# A helical minibinder against a bacterial heme-binding protein

A phenylalanine sits on a loop near the end of our target, a bacterial heme-binding protein. Beside it run helices lined with acidic side chains, and a 93-residue minibinder lays two helices of its own across this surface. Every structure here, and every effect on binding, comes from a computer prediction and not from an experiment.

Here is the target: MSGTPPLGLETARQISHRVLDWGEEHETGALTVAVLDTGGHPIVVERSDGSEFLRIDICIGKAWGALGMGVPGRLLAEKAAHAPHFVAALSAASHGRMVPVPGGVLVRRDGEIIGAVGVSGDTSDVDEEAAIDAVEGAGLQADFGQVEEWRRP

And here is the starting binder: SEERKELEEEIRRIKQFLKKLYKERKKILKEIAKIWKDFERKMKEAEGKSEEEREKIEKEYRKKMKEERPKFWDVSRKIFEALEMLAKLEAQQ

Structure prediction before any mutation:
């Protein structure tokens, strides 16, 4: 754990609001967003009107899986596409808490992971884009796979 | 058998294609990293400056990313599709 300031409630709310605003501006499906701290615990969860309640679990699982593996959901999805038995084992080990698809991004400050954002409500690419925009709008780096390549075969 | 040999060749071609796609994505990601580092530096230099000046830096960043980020998604979609096909073919072995 670095001495970098943790992701606080005020910043988490800013990120969450930007996700939902972005979805309305771009006429996406109804989005749900979760912002998690480094311990994988939700700081903020917001579900826009019309977003299915299961999307709460999905967006939390996207962010949680990214934090738990230290890689964003897009890279987890690629691992799942190529090595489904490995990802199934991870799902079993995590008691089903991991959702390994795009739409979970890591939040970084000065290179250090300080949390994660998960979005659900449209296609995985759209969910990811909403998360990236919101994190960057808060002055933080969104890690969607550009920081480190997945290193395991 | 000829069927097994054809399957092994298809797997080889997909693996070669994936190699090219990963190389392409690495190049795109390096460019994205440069754009982010430039943005981060400019925003740090603009601490204490007007909101108008910071907004100008953010707009420049988003303009550059609007060109590059779609390339990342395009190549990533191809990678995902190729990985799915590879897994399907390898399951037939």

That phenylalanine is the target's Phe144. Each step mutates the working design, meaning the best binder so far, and is compared with it.

## The acidic helix and the rim of the site

We begin with binder Trp73 to Arg, and the modelled interface improves. The tryptophan, on the second helix, donates a hydrogen bond to target Glu128 and leans against Glu129. Arginine forms a salt bridge with Glu129 and reaches Asp125. A positive charge plausibly suits this acidic cluster, even though binder Arg62 loses its salt bridge to target Asp133. We keep Arg73.

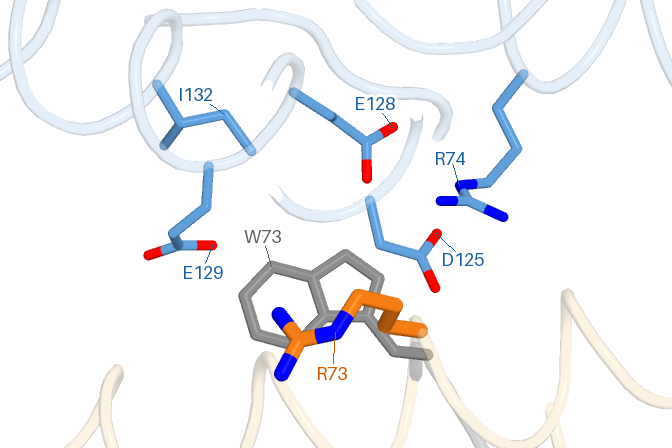
Binder Trp73 to Arg beside target Asp125, Glu128 and Glu129, with the old side chain in gray, the new one in orange and target residues in blue. The close-ups each come from a single predicted structure, whose polar contacts are dashed; only those that persist from model to model count as bonds in the text.

The next step pairs Tyr22 to Asp with Ala87 to Asn, and it scores above the working design. Position 22, on the first helix, has no lasting contact with the target in either form at this stage. On the second helix, Ala87 only grazes target Ala81, whereas the longer asparagine rests against His82 and Pro84. That reach may help, but we cannot divide the credit. Both mutations carry forward.

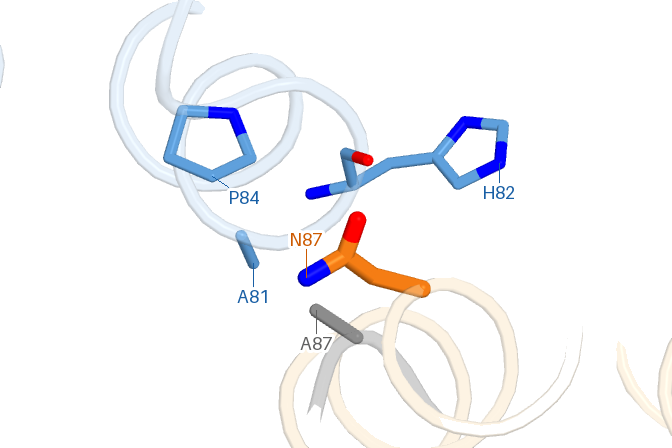
Binder Ala87 to Asn, with target Ala81, His82 and Pro84.

Arg69 to Glu is predicted to weaken binding drastically. The binder's arginine lies along target Ile132 and forms salt bridges with Glu129 and Glu136. Glutamate would put a negative charge between those carboxylates, and repulsion probably explains why the variant finds no reliable placement on the target. Arg69 stays.

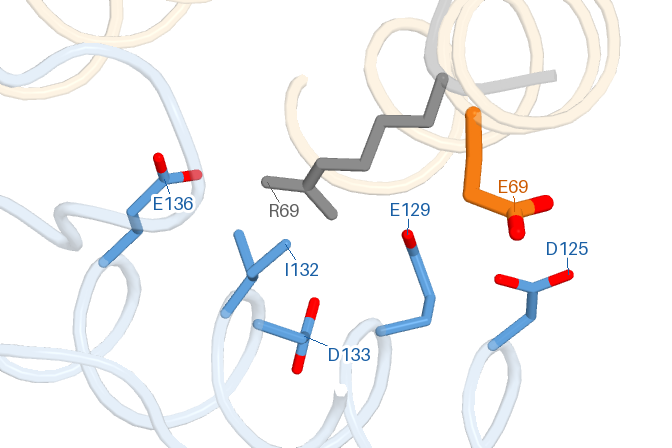
Binder Arg69 to Glu, laid onto the earlier pose, near target Glu129, Ile132 and Glu136.

With Tyr61 to Thr and Glu84 to Lys together, the modelled interface deteriorates severely. Binder Tyr61 lies against target Glu136 and hydrogen-bonds to it, while binder Glu84 touches Ala81. Threonine would lack the ring's reach, and lysine reverses a charge. The variant has no trustworthy pose to tell us which matters, and we drop both.

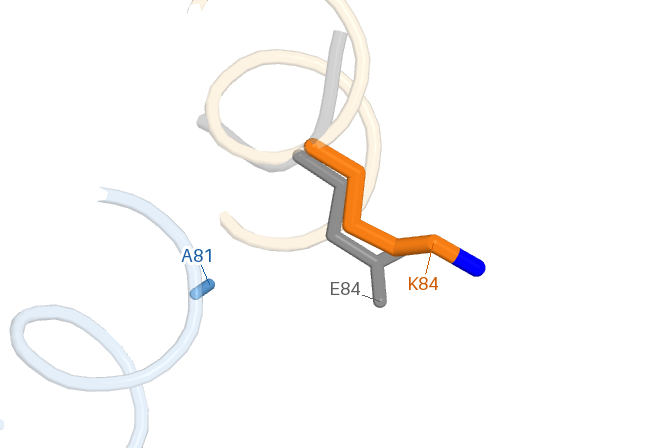
Binder Glu84 to Lys, laid onto the earlier pose, beside target Ala81.

Asn87 to Asp is predicted to be harmful. Aspartate still meets target Pro84, but the contact with His82 goes. The side chains are nearly the same shape, so the new negative charge is the likely culprit, perhaps because the target's face is already acidic overall. We stay with asparagine.

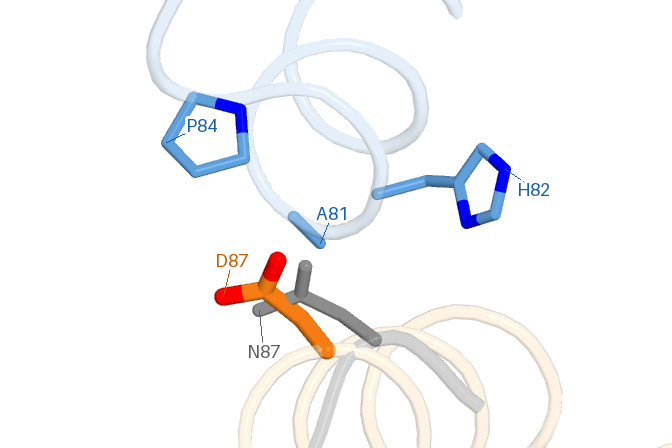
Binder Asn87 to Asp, with target Ala81, His82 and Pro84.

## The phenylalanine loop and the edges of the second helix

On the first helix, Leu29 to Asn is predicted to strengthen binding. Leucine touches target Phe144 and Gln146. Asparagine retains only Gln146, which binder Phe72 now reaches as well. A small polar residue may suit the glutamine and let the loop settle, although these contacts do not fully explain the gain. Asn29 joins the working design.

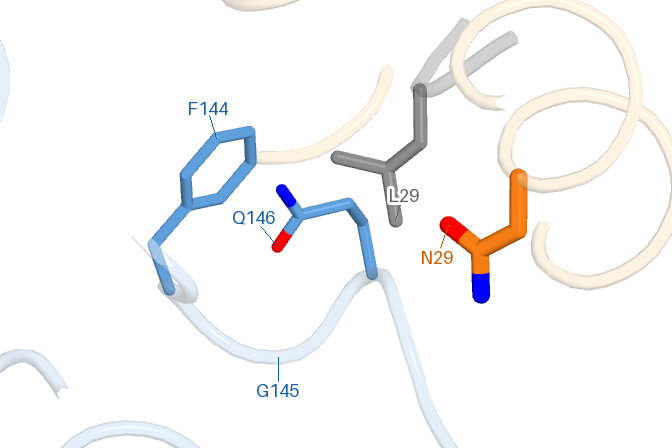
Binder Leu29 to Asn, facing target Phe144, Gly145 and Gln146.

Now we take Arg62 to Met with Gln92 to Met, and the pair is predicted to be harmless. Neither binder position holds a persistent contact with the target, before or after, which fits the flat result. We keep neither.

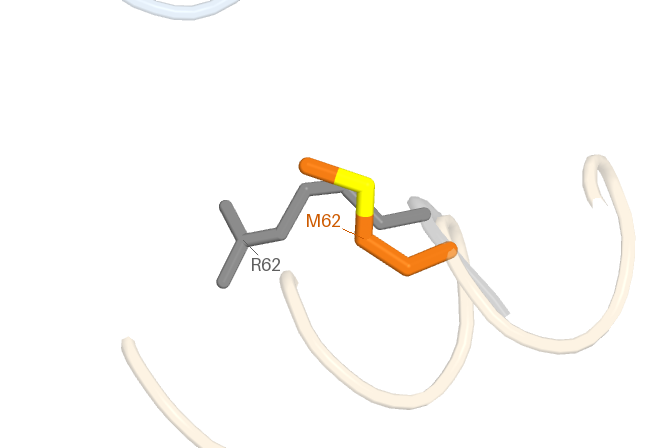
Binder Arg62 to Met, with no target residue close enough to be drawn.

Glu84 to Leu plus Asn87 to Phe scores about level with the working design. Leucine sits more snugly against target Ala81 than glutamate does, and phenylalanine meets Pro84, as asparagine already does. Extra hydrophobic surface at this rim appears to buy little, so we leave the pair behind.

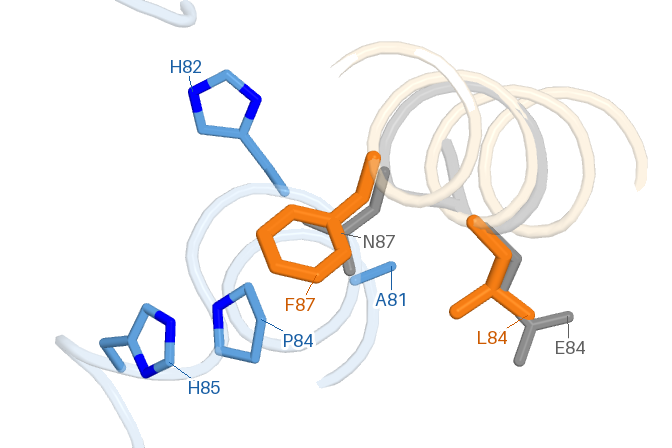
Binder Glu84 to Leu and Asn87 to Phe, near target Ala81, His82, Pro84 and His85.

Predicted binding hardly moves with Asp22 to Met and Tyr61 to Phe. In the working design, binder Asp22 has by now found a salt bridge to target Arg152. Methionine gives that up and merely brushes Glu149, while binder Arg25 picks up a salt bridge to Glu149, possibly in compensation. Phe61 still rests on target Glu136 but cannot hydrogen-bond to it. Neither mutation is adopted.

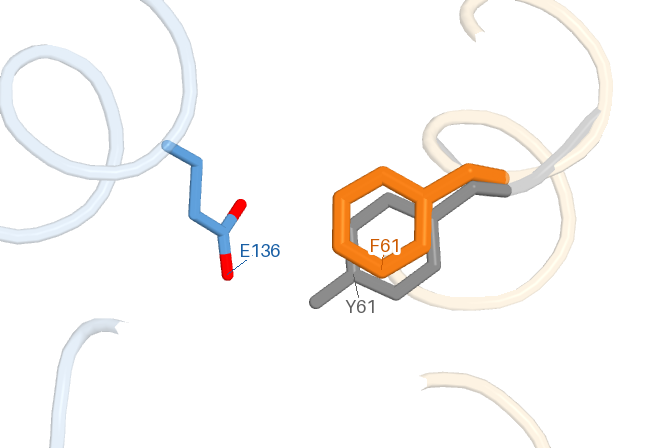
Binder Tyr61 to Phe, against target Glu136.

Tyr61 to Phe on its own is also predicted to be harmless. The ring stays against target Glu136 and the hydrogen bond disappears, so the hydroxyl looks dispensable. If threonine contributed to the earlier collapse, loss of the ring is the more likely reason. The working design retains tyrosine.

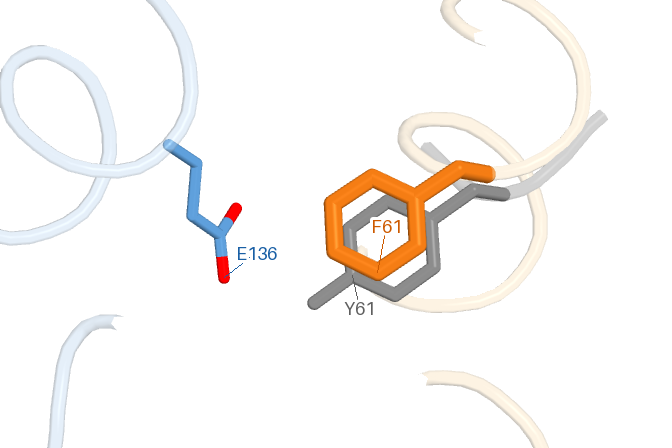
Binder Tyr61 to Phe as a single mutation, beside target Glu136.

## The alanine patch and the acidic helices

Leu83 to Glu scores far below the working design. The binder's leucine nestles among target Glu78, Ala81, His82 and Arg152, and with glutamate there the binder has no dependable pose. We can infer that enclosing a carboxylate here costs too much, since it must shed water and sit beside Glu78. Leucine remains.

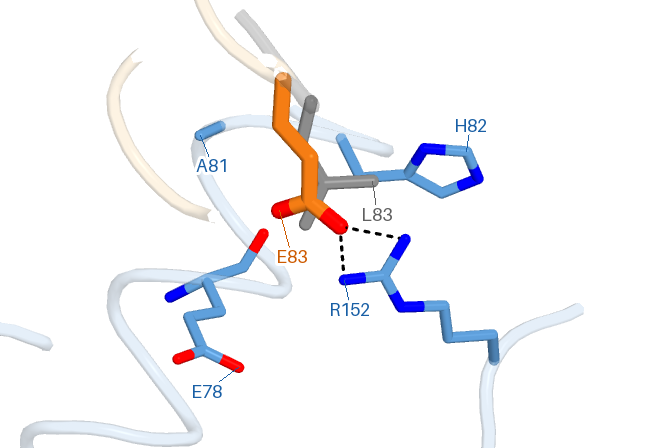
Binder Leu83 to Glu, among target Glu78, Ala81, His82 and Arg152.

One residue along, Glu84 to Ala leaves the modelled interface about as good as before. Both side chains only skim target Ala81. The glutamate therefore seems to contribute little, although this does not tell us whether lysine is tolerated. We do not take the alanine forward.

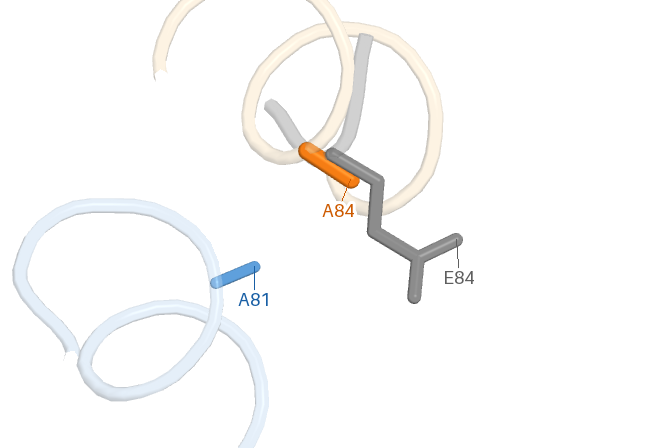
Binder Glu84 to Ala, next to target Ala81.

Arg73 to Glu is predicted to weaken binding sharply. Arginine lies against target Asp125 and forms a salt bridge with Glu129, despite the like charge of target Arg74 nearby. Glutamate might have paired with Arg74, yet no credible pose emerges. The surrounding acids seem to dominate, which fits the order we see: arginine, then neutral tryptophan, with glutamate far behind. Arg73 stays.

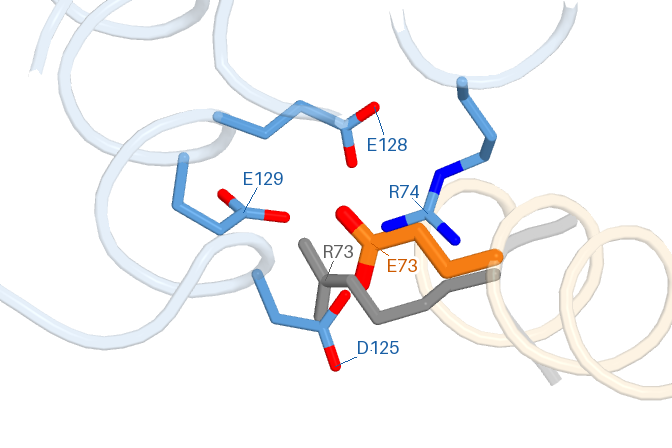
Binder Arg73 to Glu, laid onto the earlier pose, near target Arg74, Asp125, Glu128 and Glu129.

Arg62 to Met, this time alone, is predicted to be neutral. Again, neither side chain settles against the target, so the swap seems to have little to gain or lose. The working design is unchanged.

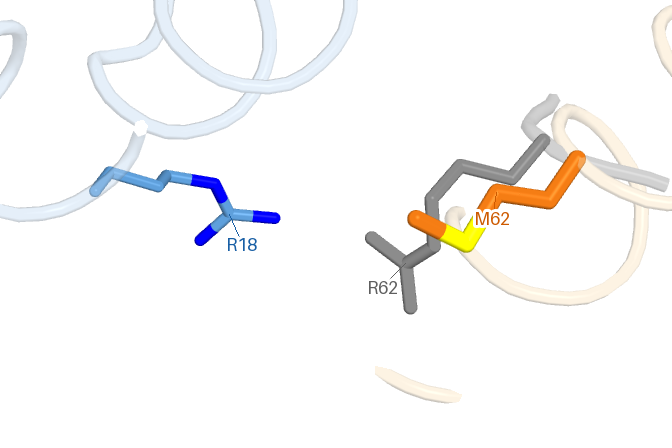
Binder Arg62 to Met, with target Arg18.

## Across both binder helices

We combine Ile32 to Phe, Glu58 to Leu and Arg62 to Met, and the modelled interface improves. Ile32 touches target Gln146, while the larger phenylalanine also reaches Phe144. Positions 58 and 62 go from no stable contact to lying on a target helix, Leu58 over Gly137 and Met62 over Asp133, Glu136 and Gly137. Glycine has no side chain, so it leaves a flat spot that nonpolar residues can cover.

Elsewhere, binder Arg73 gains a salt bridge to Asp125 and binder Ser76 a hydrogen bond to Glu78, while Tyr61 loses its hydrogen bond. Met62 alone made no difference, so the gain probably needs at least one of its companions, but we cannot say which. All three carry forward.

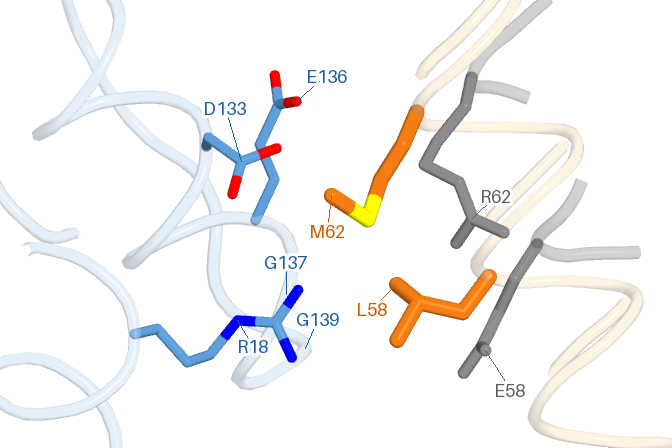
Binder Glu58 to Leu and Arg62 to Met, near target Asp133, Glu136 and Gly137.

Asn29 to Asp, Arg69 to Lys and Phe80 to Arg are together predicted to be harmful. Asp29 still touches target Gln146, and Lys69 preserves the salt bridges to Glu129 and Glu136. The clearest local change is at binder position 80, where phenylalanine covers target Ala77 and Ala81 and arginine scarcely reaches them. Uncovering that nonpolar patch is a plausible cause, but the other mutations may contribute, and the new bonds from Arg73 and Ser76 vanish too. We discard the set.

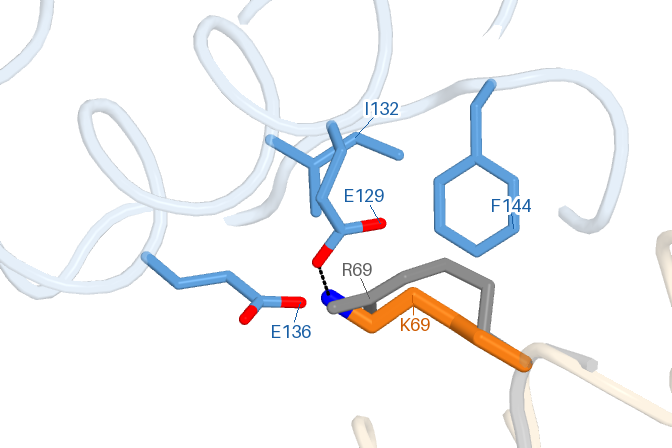
Binder Arg69 to Lys, with target Glu129, Ile132, Glu136 and Phe144.

Lys26 to His with Phe32 to Gln scores roughly even with the working design. Binder position 26 trades a salt bridge to target Glu149 for a hydrogen bond to Glu148, which binder Asn29 also engages. Gln32 keeps Gln146 but lets go of Phe144. The new polar contacts may offset the losses, and we keep the working design as it is.

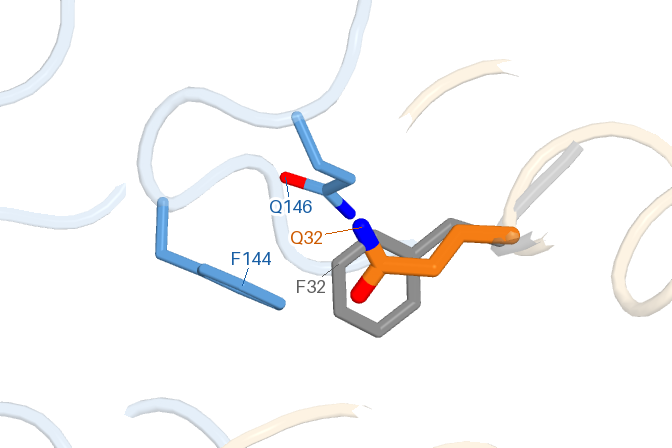
Binder Phe32 to Gln, facing target Phe144 and Gln146.

Phe80 to Tyr with Asn87 to Gly makes little difference to predicted binding. Tyrosine covers target Ala77 and Ala81 as phenylalanine does, consistent with a ring suiting this patch. Glycine gives up Pro84 and only grazes His82, but binder Leu86 and Glu90 now engage that histidine. Neither mutation is retained.

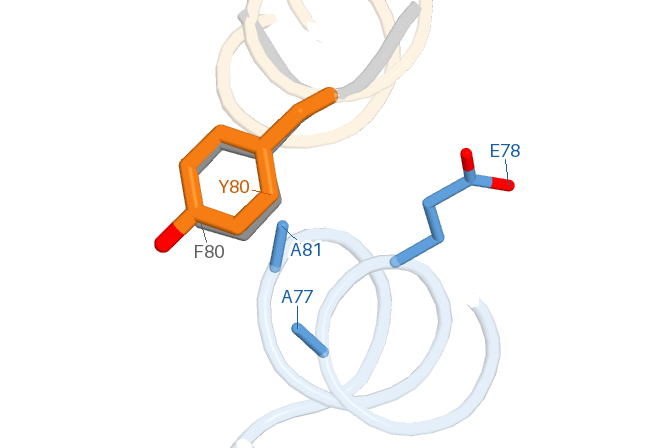
Binder Phe80 to Tyr, over target Ala77, Glu78 and Ala81.

## What this target asks of a binder

The best design carries Asp22, Asn29, Phe32, Leu58, Met62, Arg73 and Asn87. It scores far above the starting binder, and its interface is predicted with confidence.

Its sequence is: SEERKELEEEIRRIKQFLKKLDKERKKINKEFAKIWKDFERKMKEAEGKSEEEREKILKEYMKKMKEERPKFRDVSRKIFEALEMLNKLEAQQ

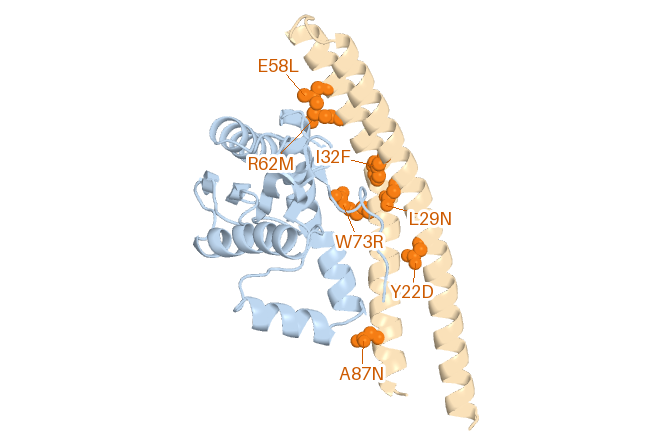
The final complex, with the target in pale blue, the binder in pale orange and the side chains that differ from the start as orange spheres.

The predictions favor positive charge at binder positions 69 and 73, facing target Asp125, Glu128, Glu129 and Glu136. They favor leucine at 83, against Glu78, Ala81 and His82, and probably an aromatic ring at 80, over Ala77 and Ala81. At the Phe144 loop they prefer asparagine to leucine at 29, with Phe32 and the untested Phe72 lying alongside. Nonpolar residues at 58 and 62 cover Gly137, although their predicted benefit appears only together with Phe32.

Position 61 accepts either tyrosine or phenylalanine, and the rim positions 84 and 87 tolerate several uncharged side chains. What the predictions disfavor most clearly is new negative charge along the binder's second helix: aspartate at 87 and, far more strongly, glutamate at 69, 73 or 83.